Student: The target is a GNAT family N-acetyltransferase: MQDEKIIELTTERQWIAAFPVMNQLRTELSEEHYLSLLHEMRKEGYQLFALFAGETIVSLAGVSLRYNFYNKKHVFVYDLITDADQRSHGYGEKLLQYIHQWGKENGAELVALESGLQRKGAHRFYKEKLDYEITSYSFRKKL

The starting antibody Fv has heavy (HC) and light (LC) chains, each numbered sequentially: VH: QITLKESGPTLVKPTQTLTLTCTFSGFSFSTSNALVSWIRQPPGKALEWLALISSGGGEYNNPSLKSRLTVTKDTSKNQVVLTMTNMDPVDTATYYCAREVPYVGTDYWGQGTLVTVSS VL: DIQMTQSPSSLSTSVGDRVTITCRASQGVSNNVAWYQQKPGKAPKLLIYEASKLASGVASRFSGSGSGTDFTFTISSLQPEDVATYFCQQYYKIPSTFGQGTKLEIK

Predicted starting complex, target first:
């Protein structure tokens, strides 16, 4: 595919079009709940980027610029998914590399993400192909 | 080549239900993230958006007509069907189906079909 | 619903003239405005999307600008084939809404 574009999705129609791909990552999320949460997340700076091959969404990255004391200004990647039918074309890598450059252009000092413990392939991808470091555990407690 | 075509009755009596079918080619819900919309235009008046349906199956209707509208799709046939209940003479309009893509908007329109509602 | 108020409702001018049509949204729509040309008996044709981007195959004499609530559509030098009705559309929020149209004629 030679006609590739990365575009931020900013309208409800665009988010609706993206849901089938996002739902592959967030399989228990209904479309209604996805749109509801997306509206809330955007109030906090969430931005959803899509890589298109022609007119088809092949990969999504949901990110936000964050500040905290240990990463300072950084990009946090909440969601990264490549459409199952479009894997093995390097689309996830291309989109994440775009996010790295986008973060640099916006003054971010690093890019951070979390990956589920069971996602061994994703861990190898981040560490071995993209030079991410594993730095900490993520702990959660249900309230 | 992307095309869309509306089909269905051109004359409907008041209170009847209108069913229109949009048949399209050159794209499909299985190979794209397109949306298909229904839009109408009463003679000499502005366009009014009615509804859309997505490749994921989400249906969204204009709130002013919500109780009267249903939109369904048949992905294997490249068809979208609009059903509109309780037709009234004020619903006389040309009905269009149209393709929407996430970054360009509504880029392809059917030729339209005039539906007249009268006794 | 977001109302799109279009001005003027009609316009008569000469070949070669600059044409300007405006559209105002009742609330902010970012740059998610499109402009369409519609000739009698035909479906609308997309000319401009994202307020200022030309659709594929559209002549460069057509342009658009604006963001937020105020949008402008311009034909830099009117041609005989540009006689039509022009509509703006917001597609920022569902339901999508259209301006009432501007009928353009040549003197």
């Amino acid at each position: 595919m030679q006609d590739e574009k990365i575009i931020e999705l900013t309208t409800e129609r665009q988010w609706i079009a993206a849901f089938p791909v996002m739902n592959q990552l967030r399989t228990e999320l209904s479309e209604e709940h996805y749109l509801s949460l997306l509206h809330e997340m955007r109030k906090e700076g969430y931005q959803l980027f899509a890589l298109f091959a022609g007119e088809t969404i092949v990969s999504l990255a949901g990110v936000s610029l964050r500040y905290n004391f240990y990463n300072k200004k950084h990009v946090f990647v909440y969601d990264l998914i490549t459409d199952a039918d479009q894997r093995s074309h390097g689309y996830g890598e291309k989109l994440l590399q775009y996010i790295h450059q986008w973060g640099k252009e916006n003054g971010a000092e690093l890019v951070a993400l979390e990956s589920g413990l069971q996602r061994k392939g994703a861990h190898r991808f981040y560490k071995e192909k993209l030079d991410y470091e594993i730095t900490s555990y993520s702990f959660r407690k249900k309230l | 080549q992307i095309t869309l075509k509306e089909s269905g009755p051109t004359l409907v009596k008041p209170t009847q239900t209108l069913t229109l079918t949009c048949t399209f080619s050159g794209f499909s819900f299985s190979t794209s993230n397109a949306l298909v919309s229904w839009i109408r235009q009463p003679p000499g008046k502005a366009l009014e958006w009615l509804a859309l349906i997505s490749s994921g199956g989400g249906e969204y209707n204009n709130p002013s007509l919500k109780s009267r509208l249903t939109v369904t799709k048949d992905t294997s046939k490249n068809q979208v069907v609009l059903t509109m209940t309780n037709m009234d003479p004020v619903d006389t309009a040309t009905y269009y189906c149209a393709r929407e893509v996430p970054y360009v908007g509504t880029d392809y329109w059917g030729q339209g079909t005039l539906v007249t509602v009268s006794s | 619903d977001i109302q799109m108020t279009q001005s003027p409702s009609s316009l008569s001018t000469s070949v070669g003239d600059r044409v300007t049509i405006t559209c105002r949204a009742s609330q902010g729509v970012s740059n998610n405005v499109a402009w369409y040309q519609q000739k009698p008996g035909k479906a609308p044709k997309l000319l401009i999307y994202e307020a200022s981007k030309l659709a594929s195959g559209v002549a460069s004499r057509f342009s658009g600008s604006g963001s937020g609530t105020d949008f402008t559509f311009t034909i830099s030098s009117l041609q005989p084939e540009d006689v039509a009705t022009y509509f703006c559309q917001q597609y920022y929020k569902i339901p999508s809404t259209f301006g009432q149209g501007t009928k353009l004629e040549i003197k």

Tutor: All structures and binding changes discussed here are predicted, not measured.

Student: HC Gly58, in CDR-H2, only grazes target Glu31. Which direction does affinity move with G58Y?

Tutor: Predicted affinity stays about level. The tyrosine rests against target Phe19 and Glu31, but that added contact brings no evident benefit. The starting design remains the current lead.

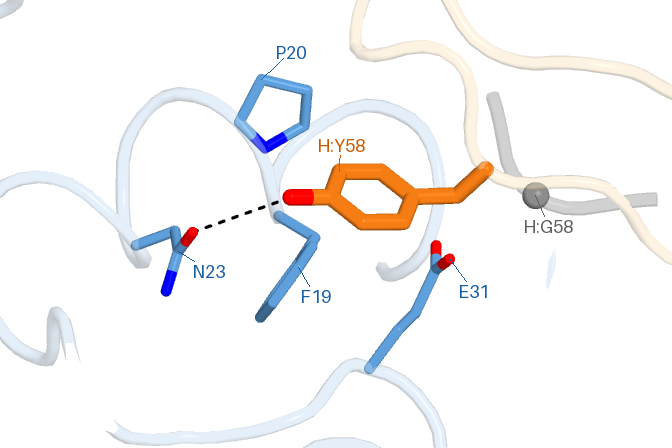
HC G58Y, with the old residue gray, the new one orange, and target Phe19, Pro20, Asn23 and Glu31 blue. Throughout, dashed lines are the polar contacts of just the one model drawn; only those that persist from model to model count as bonds in the text.

Student: HC Pro102, in CDR-H3, contacts target Gln14, Ala17 and Phe52, and its backbone hydrogen-bonds to Gln14. Could P102L cost some grip?

Tutor: Yes, the modelled grip loosens. Leucine keeps those contacts and adds target Ile57, so the loss may come from giving up proline's restraint on the loop. Proline stays.

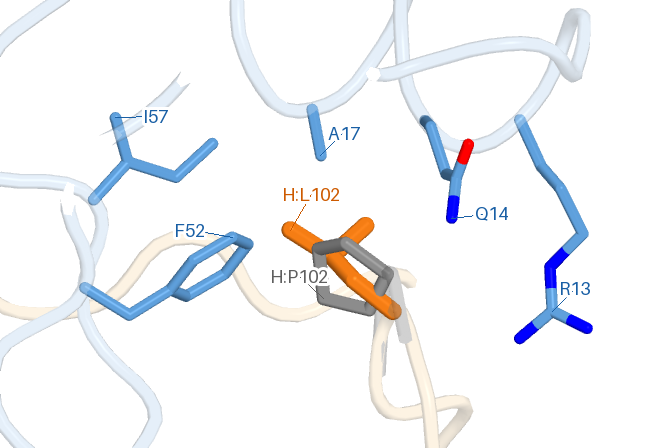
HC P102L beside target Arg13, Gln14, Ala17, Phe52 and Ile57.

Student: LC Asn32, in CDR-L1, lies against target Thr11. Predict the consequence of N32Y for target engagement.

Tutor: Stronger engagement is expected. Tyrosine keeps that contact and hydrogen-bonds to target Thr10, probably thanks to its longer reach. Elsewhere, the HC Gly58 backbone gains a hydrogen bond to target Glu31. This variant becomes the current lead.

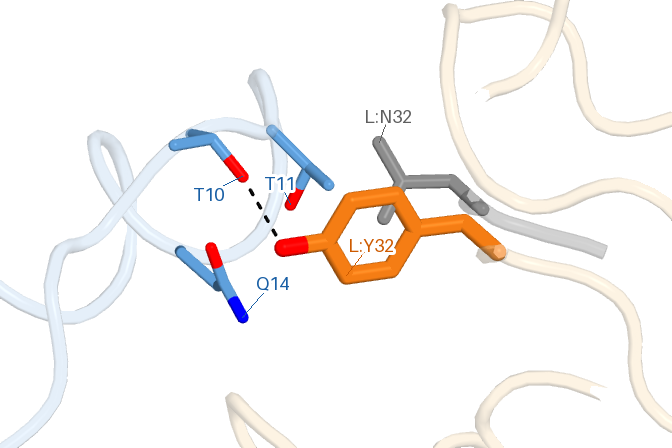
LC N32Y beside target Thr10, Thr11 and Gln14.

Student: LC Tyr92, in CDR-L3, brushes target Thr10, Thr11 and Glu12. Is the Y92F variant predicted to be the better binder?

Tutor: No, it is predicted to be comparable. Phenylalanine makes a backbone-to-backbone hydrogen bond with target Glu12, and the hydroxyl seems dispensable. The current lead is unchanged.

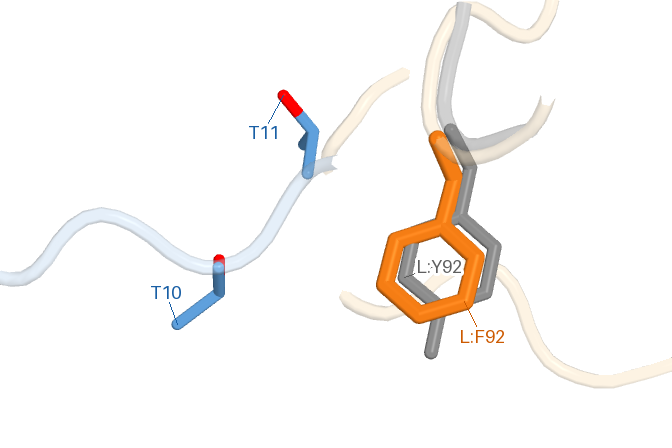
LC Y92F near target Thr10 and Thr11.

Student: LC Ile94, in CDR-L3, sits against target Glu12 and hydrogen-bonds to it through its own backbone. Where does affinity go with I94R?

Tutor: Sharply downward, by prediction. Arginine might seem a partner for that glutamate, but no reliable bound arrangement emerges, so contacts cannot explain the result. Repulsion from neighbouring target Arg13 is one possibility. Isoleucine stays.

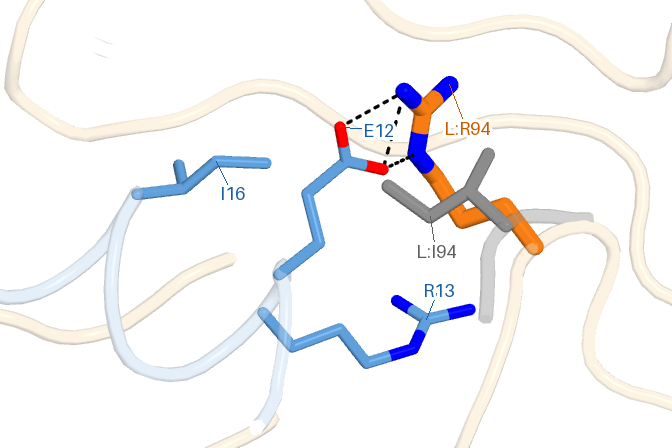
LC I94R with target Glu12, Arg13 and Ile16.

Student: HC Gly58 now has its backbone hydrogen bond to target Glu31. Could G58F weaken the hold?

Tutor: Yes, the computed hold weakens, so glycine stays. The ring leans on target Glu31, but the hydrogen bond disappears. Tyrosine may have been tolerated earlier because the starting design had no such bond to lose.

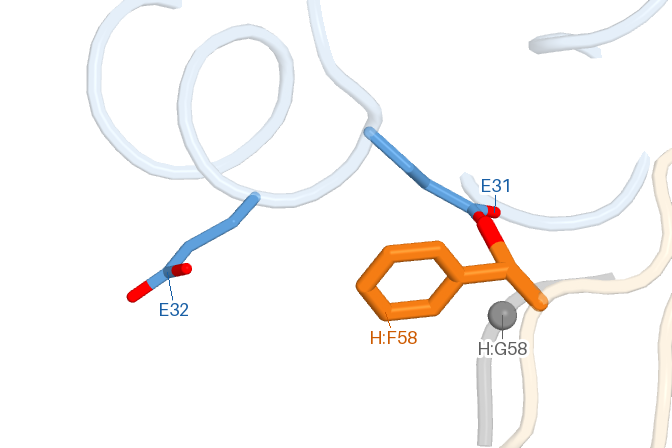
HC G58F beside target Glu31 and Glu32.

Student: LC Lys93, in CDR-L3, hardly meets target Glu12 and Arg13. What should K93R do to engagement?

Tutor: Little change is predicted. Arginine hydrogen-bonds to the target Thr10 backbone and contacts Glu12, while HC Tyr103 loses its hydrogen bond to the target Gly54 backbone. Gain and loss may cancel, and the mutation is not kept.

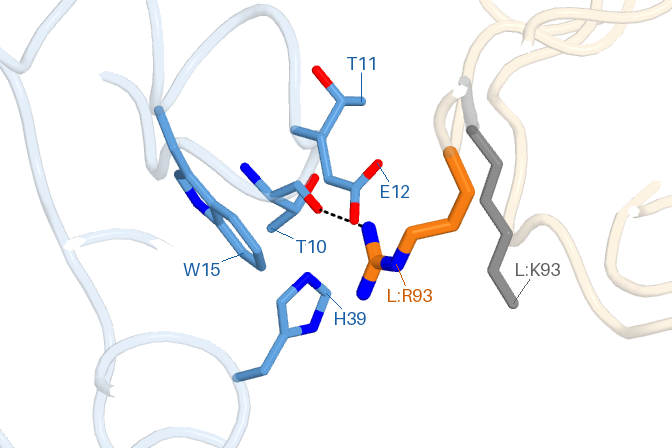
LC K93R with target Thr10, Thr11, Glu12, Trp15 and His39.

Student: LC Ser96, also in CDR-L3, skims target Arg13. Does S96N make a better binder?

Tutor: No, it is predicted worse, and serine stays. Asparagine still only skims that arginine, while HC Leu35 trades contact with target Ala17 for Ile16. The larger side chain may disturb the packing nearby.

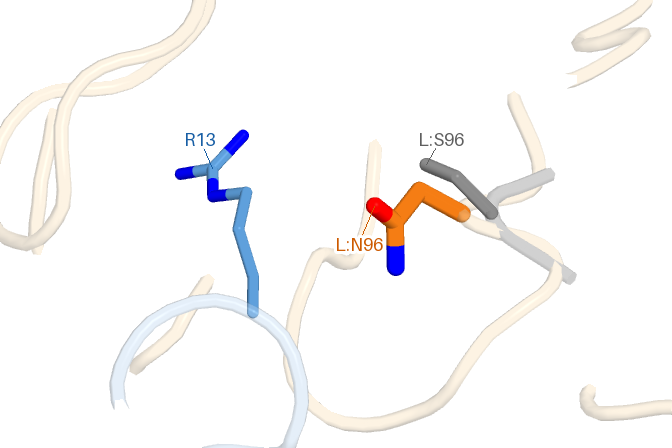
LC S96N near target Arg13.

Student: HC Leu35 itself, in CDR-H1, nestles against target Arg13 and Ala17. Which way does affinity move with L35V?

Tutor: Predicted affinity falls steeply, and the complex cannot be modelled with confidence. Valine is shorter and branches closer to the backbone, so it may fail to fill the same space. Leucine is retained.

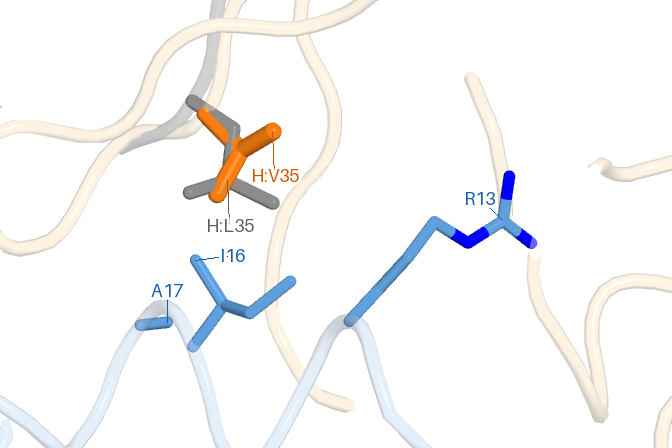
HC L35V with target Arg13, Ile16 and Ala17.

Student: HC Pro102 still contacts target Gln14, Ala17 and Phe52. Could P102L cost grip with LC Tyr32 present?

Tutor: Yes, the predicted grip loosens greatly. Leucine again preserves the contacts and backbone hydrogen bond while reaching target Ile57. Two losses despite added contact suggest that loop shape matters more, and proline remains.

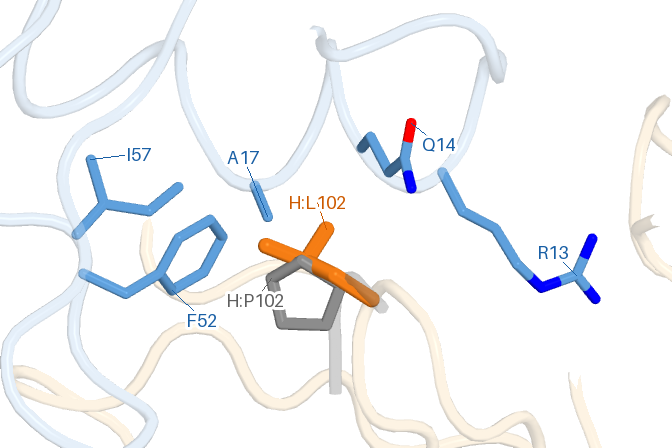
HC P102L among target Arg13, Gln14, Ala17, Phe52 and Ile57.

Student: LC Tyr91, in CDR-L3, makes only glancing contact with target Thr11 and Arg13. Predict the consequence of Y91E.

Tutor: Engagement is expected to strengthen, and this variant becomes the current lead. Glutamate touches the same residues just as lightly, so contacts do not explain the gain. Longer-range attraction to the positive target Arg13 is plausible.

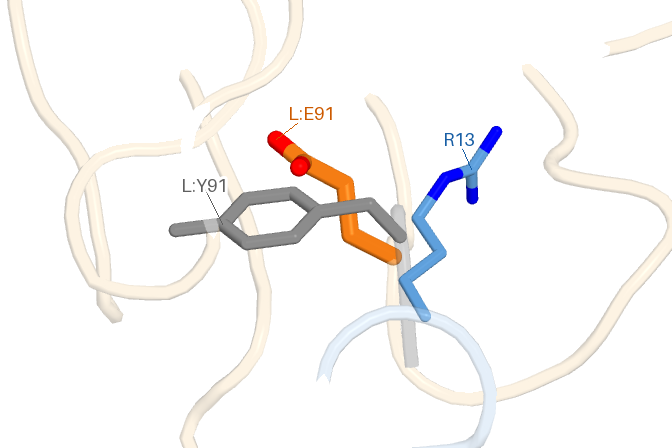
LC Y91E near target Arg13.

Student: HC Ser55, in CDR-H2, just reaches target Pro20. Is the S55Y variant predicted to bind better?

Tutor: No, it is predicted worse. The ring settles against that proline and HC Ser54 gains a hydrogen bond to target Glu31, but HC Asn33 loses its packing with target Ala17. Accommodating the ring may shift the heavy chain unfavorably. Serine stays.

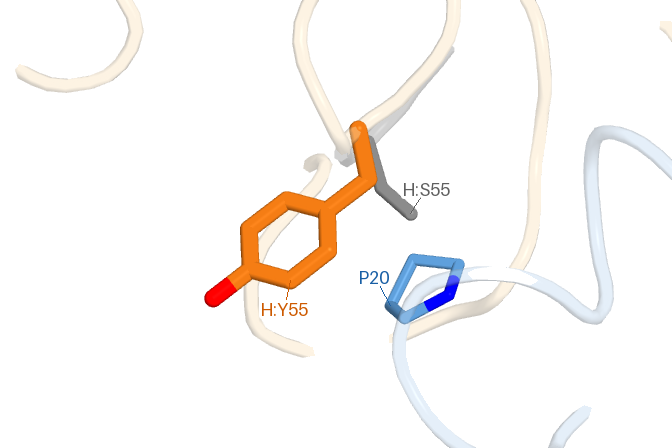
HC S55Y beside target Pro20.

Student: LC Tyr32 now contacts target Thr10 and Thr11, hydrogen-bonding to the former. Which direction does affinity take with Y32L?

Tutor: Far downward in the predictions, so tyrosine stays. Leucine loses the hydrogen bond and scarcely reaches target Thr11, while HC Leu52 loses contact with target Arg13. Taken with the asparagine comparison, this suggests that the threonines suit a long side chain with a polar tip.

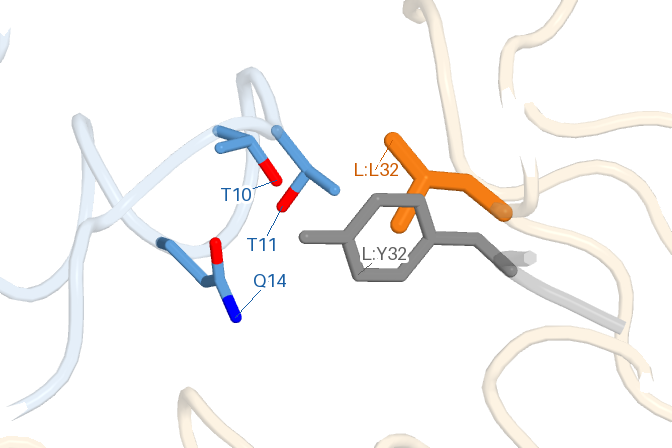
LC Y32L with target Thr10, Thr11 and Gln14.

Student: HC Arg99, in CDR-H3, forms a salt bridge with target Glu55. Could R99S cost the binder some grip?

Tutor: Yes, a looser grip is predicted. Serine makes no lasting target contact. HC Pro102 and Tyr103 lose their hydrogen bonds, and HC Leu52 parts from target Arg13. New contacts from HC Ser54 to target Glu31 and HC Val104 to target Glu55 do not compensate. Arginine probably anchors the loop, and it stays.

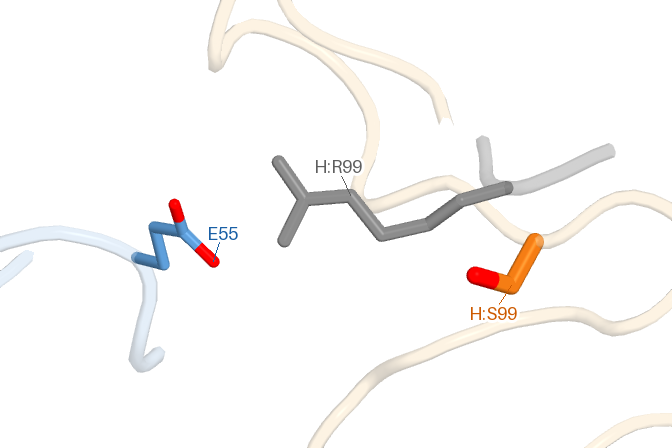
HC R99S near target Glu55.

Student: HC Tyr103, in CDR-H3, lies against target Lys5, Ile7 and Phe52 and hydrogen-bonds to the target Gly54 backbone. What does Y103L mean for engagement?

Tutor: Stronger engagement is predicted, making this the current lead. Leucine keeps only the contacts with target Ile7 and Phe52. That alone does not explain a gain, but a compact nonpolar side chain may fit this hydrophobic patch more comfortably.

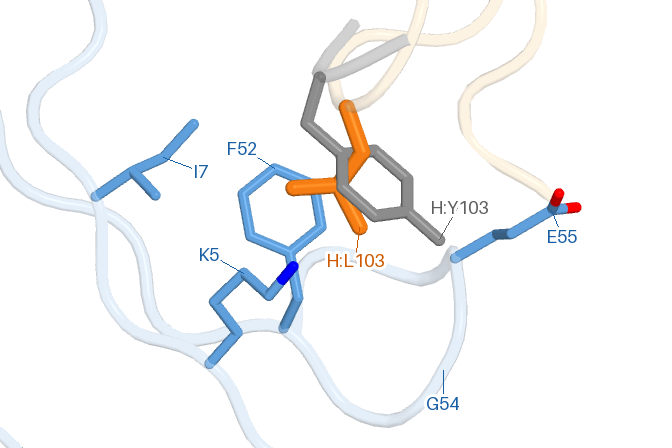
HC Y103L with target Lys5, Ile7, Phe52, Gly54 and Glu55.

Student: Which design is best overall?

Tutor: The variant carrying LC N32Y, LC Y91E and HC Y103L is predicted to bind far better than the start, with a confidently modelled interface: VH: QITLKESGPTLVKPTQTLTLTCTFSGFSFSTSNALVSWIRQPPGKALEWLALISSGGGEYNNPSLKSRLTVTKDTSKNQVVLTMTNMDPVDTATYYCAREVPLVGTDYWGQGTLVTVSS VL: DIQMTQSPSSLSTSVGDRVTITCRASQGVSNYVAWYQQKPGKAPKLLIYEASKLASGVASRFSGSGSGTDFTFTISSLQPEDVATYFCQQEYKIPSTFGQGTKLEIK

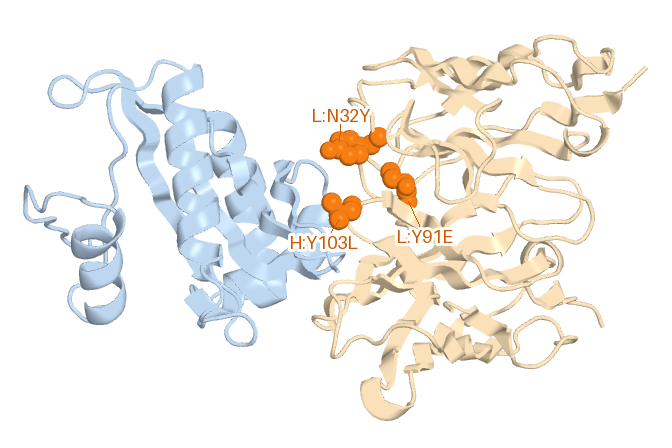
The final complex, with the target pale blue, the binder pale orange and the side chains that differ from the start as orange spheres.

Student: What does this target want from a binder?

Tutor: The predictions favor nonpolar packing and negative charge around target Arg13. HC Glu100 forms a salt bridge with it, HC Leu52 and LC Ile94 rest against it, and LC Glu91 lies nearby. They also favor a hydrogen-bonding aromatic at LC 32 for target Thr10 and Thr11, and positive HC Arg99 opposite target Glu55.

The target's hydrophobic Ile7, Ala17 and Phe52 suit leucines at HC 35 and 103 and a rigid proline at HC 102. HC Asn33 hydrogen-bonds to the target Ile57 backbone and HC Tyr60 to target Glu31, though no variant tests them, or HC Glu100 and Leu52.

The predictions discourage arginine at LC 94, asparagine at LC 96, leucine at LC 32 or HC 102, and shortening HC Leu35 or Arg99. Aromatic rings at HC 55 and 58 add contact without improving predicted binding, so preserving the existing fit appears to matter more than touching more of the target.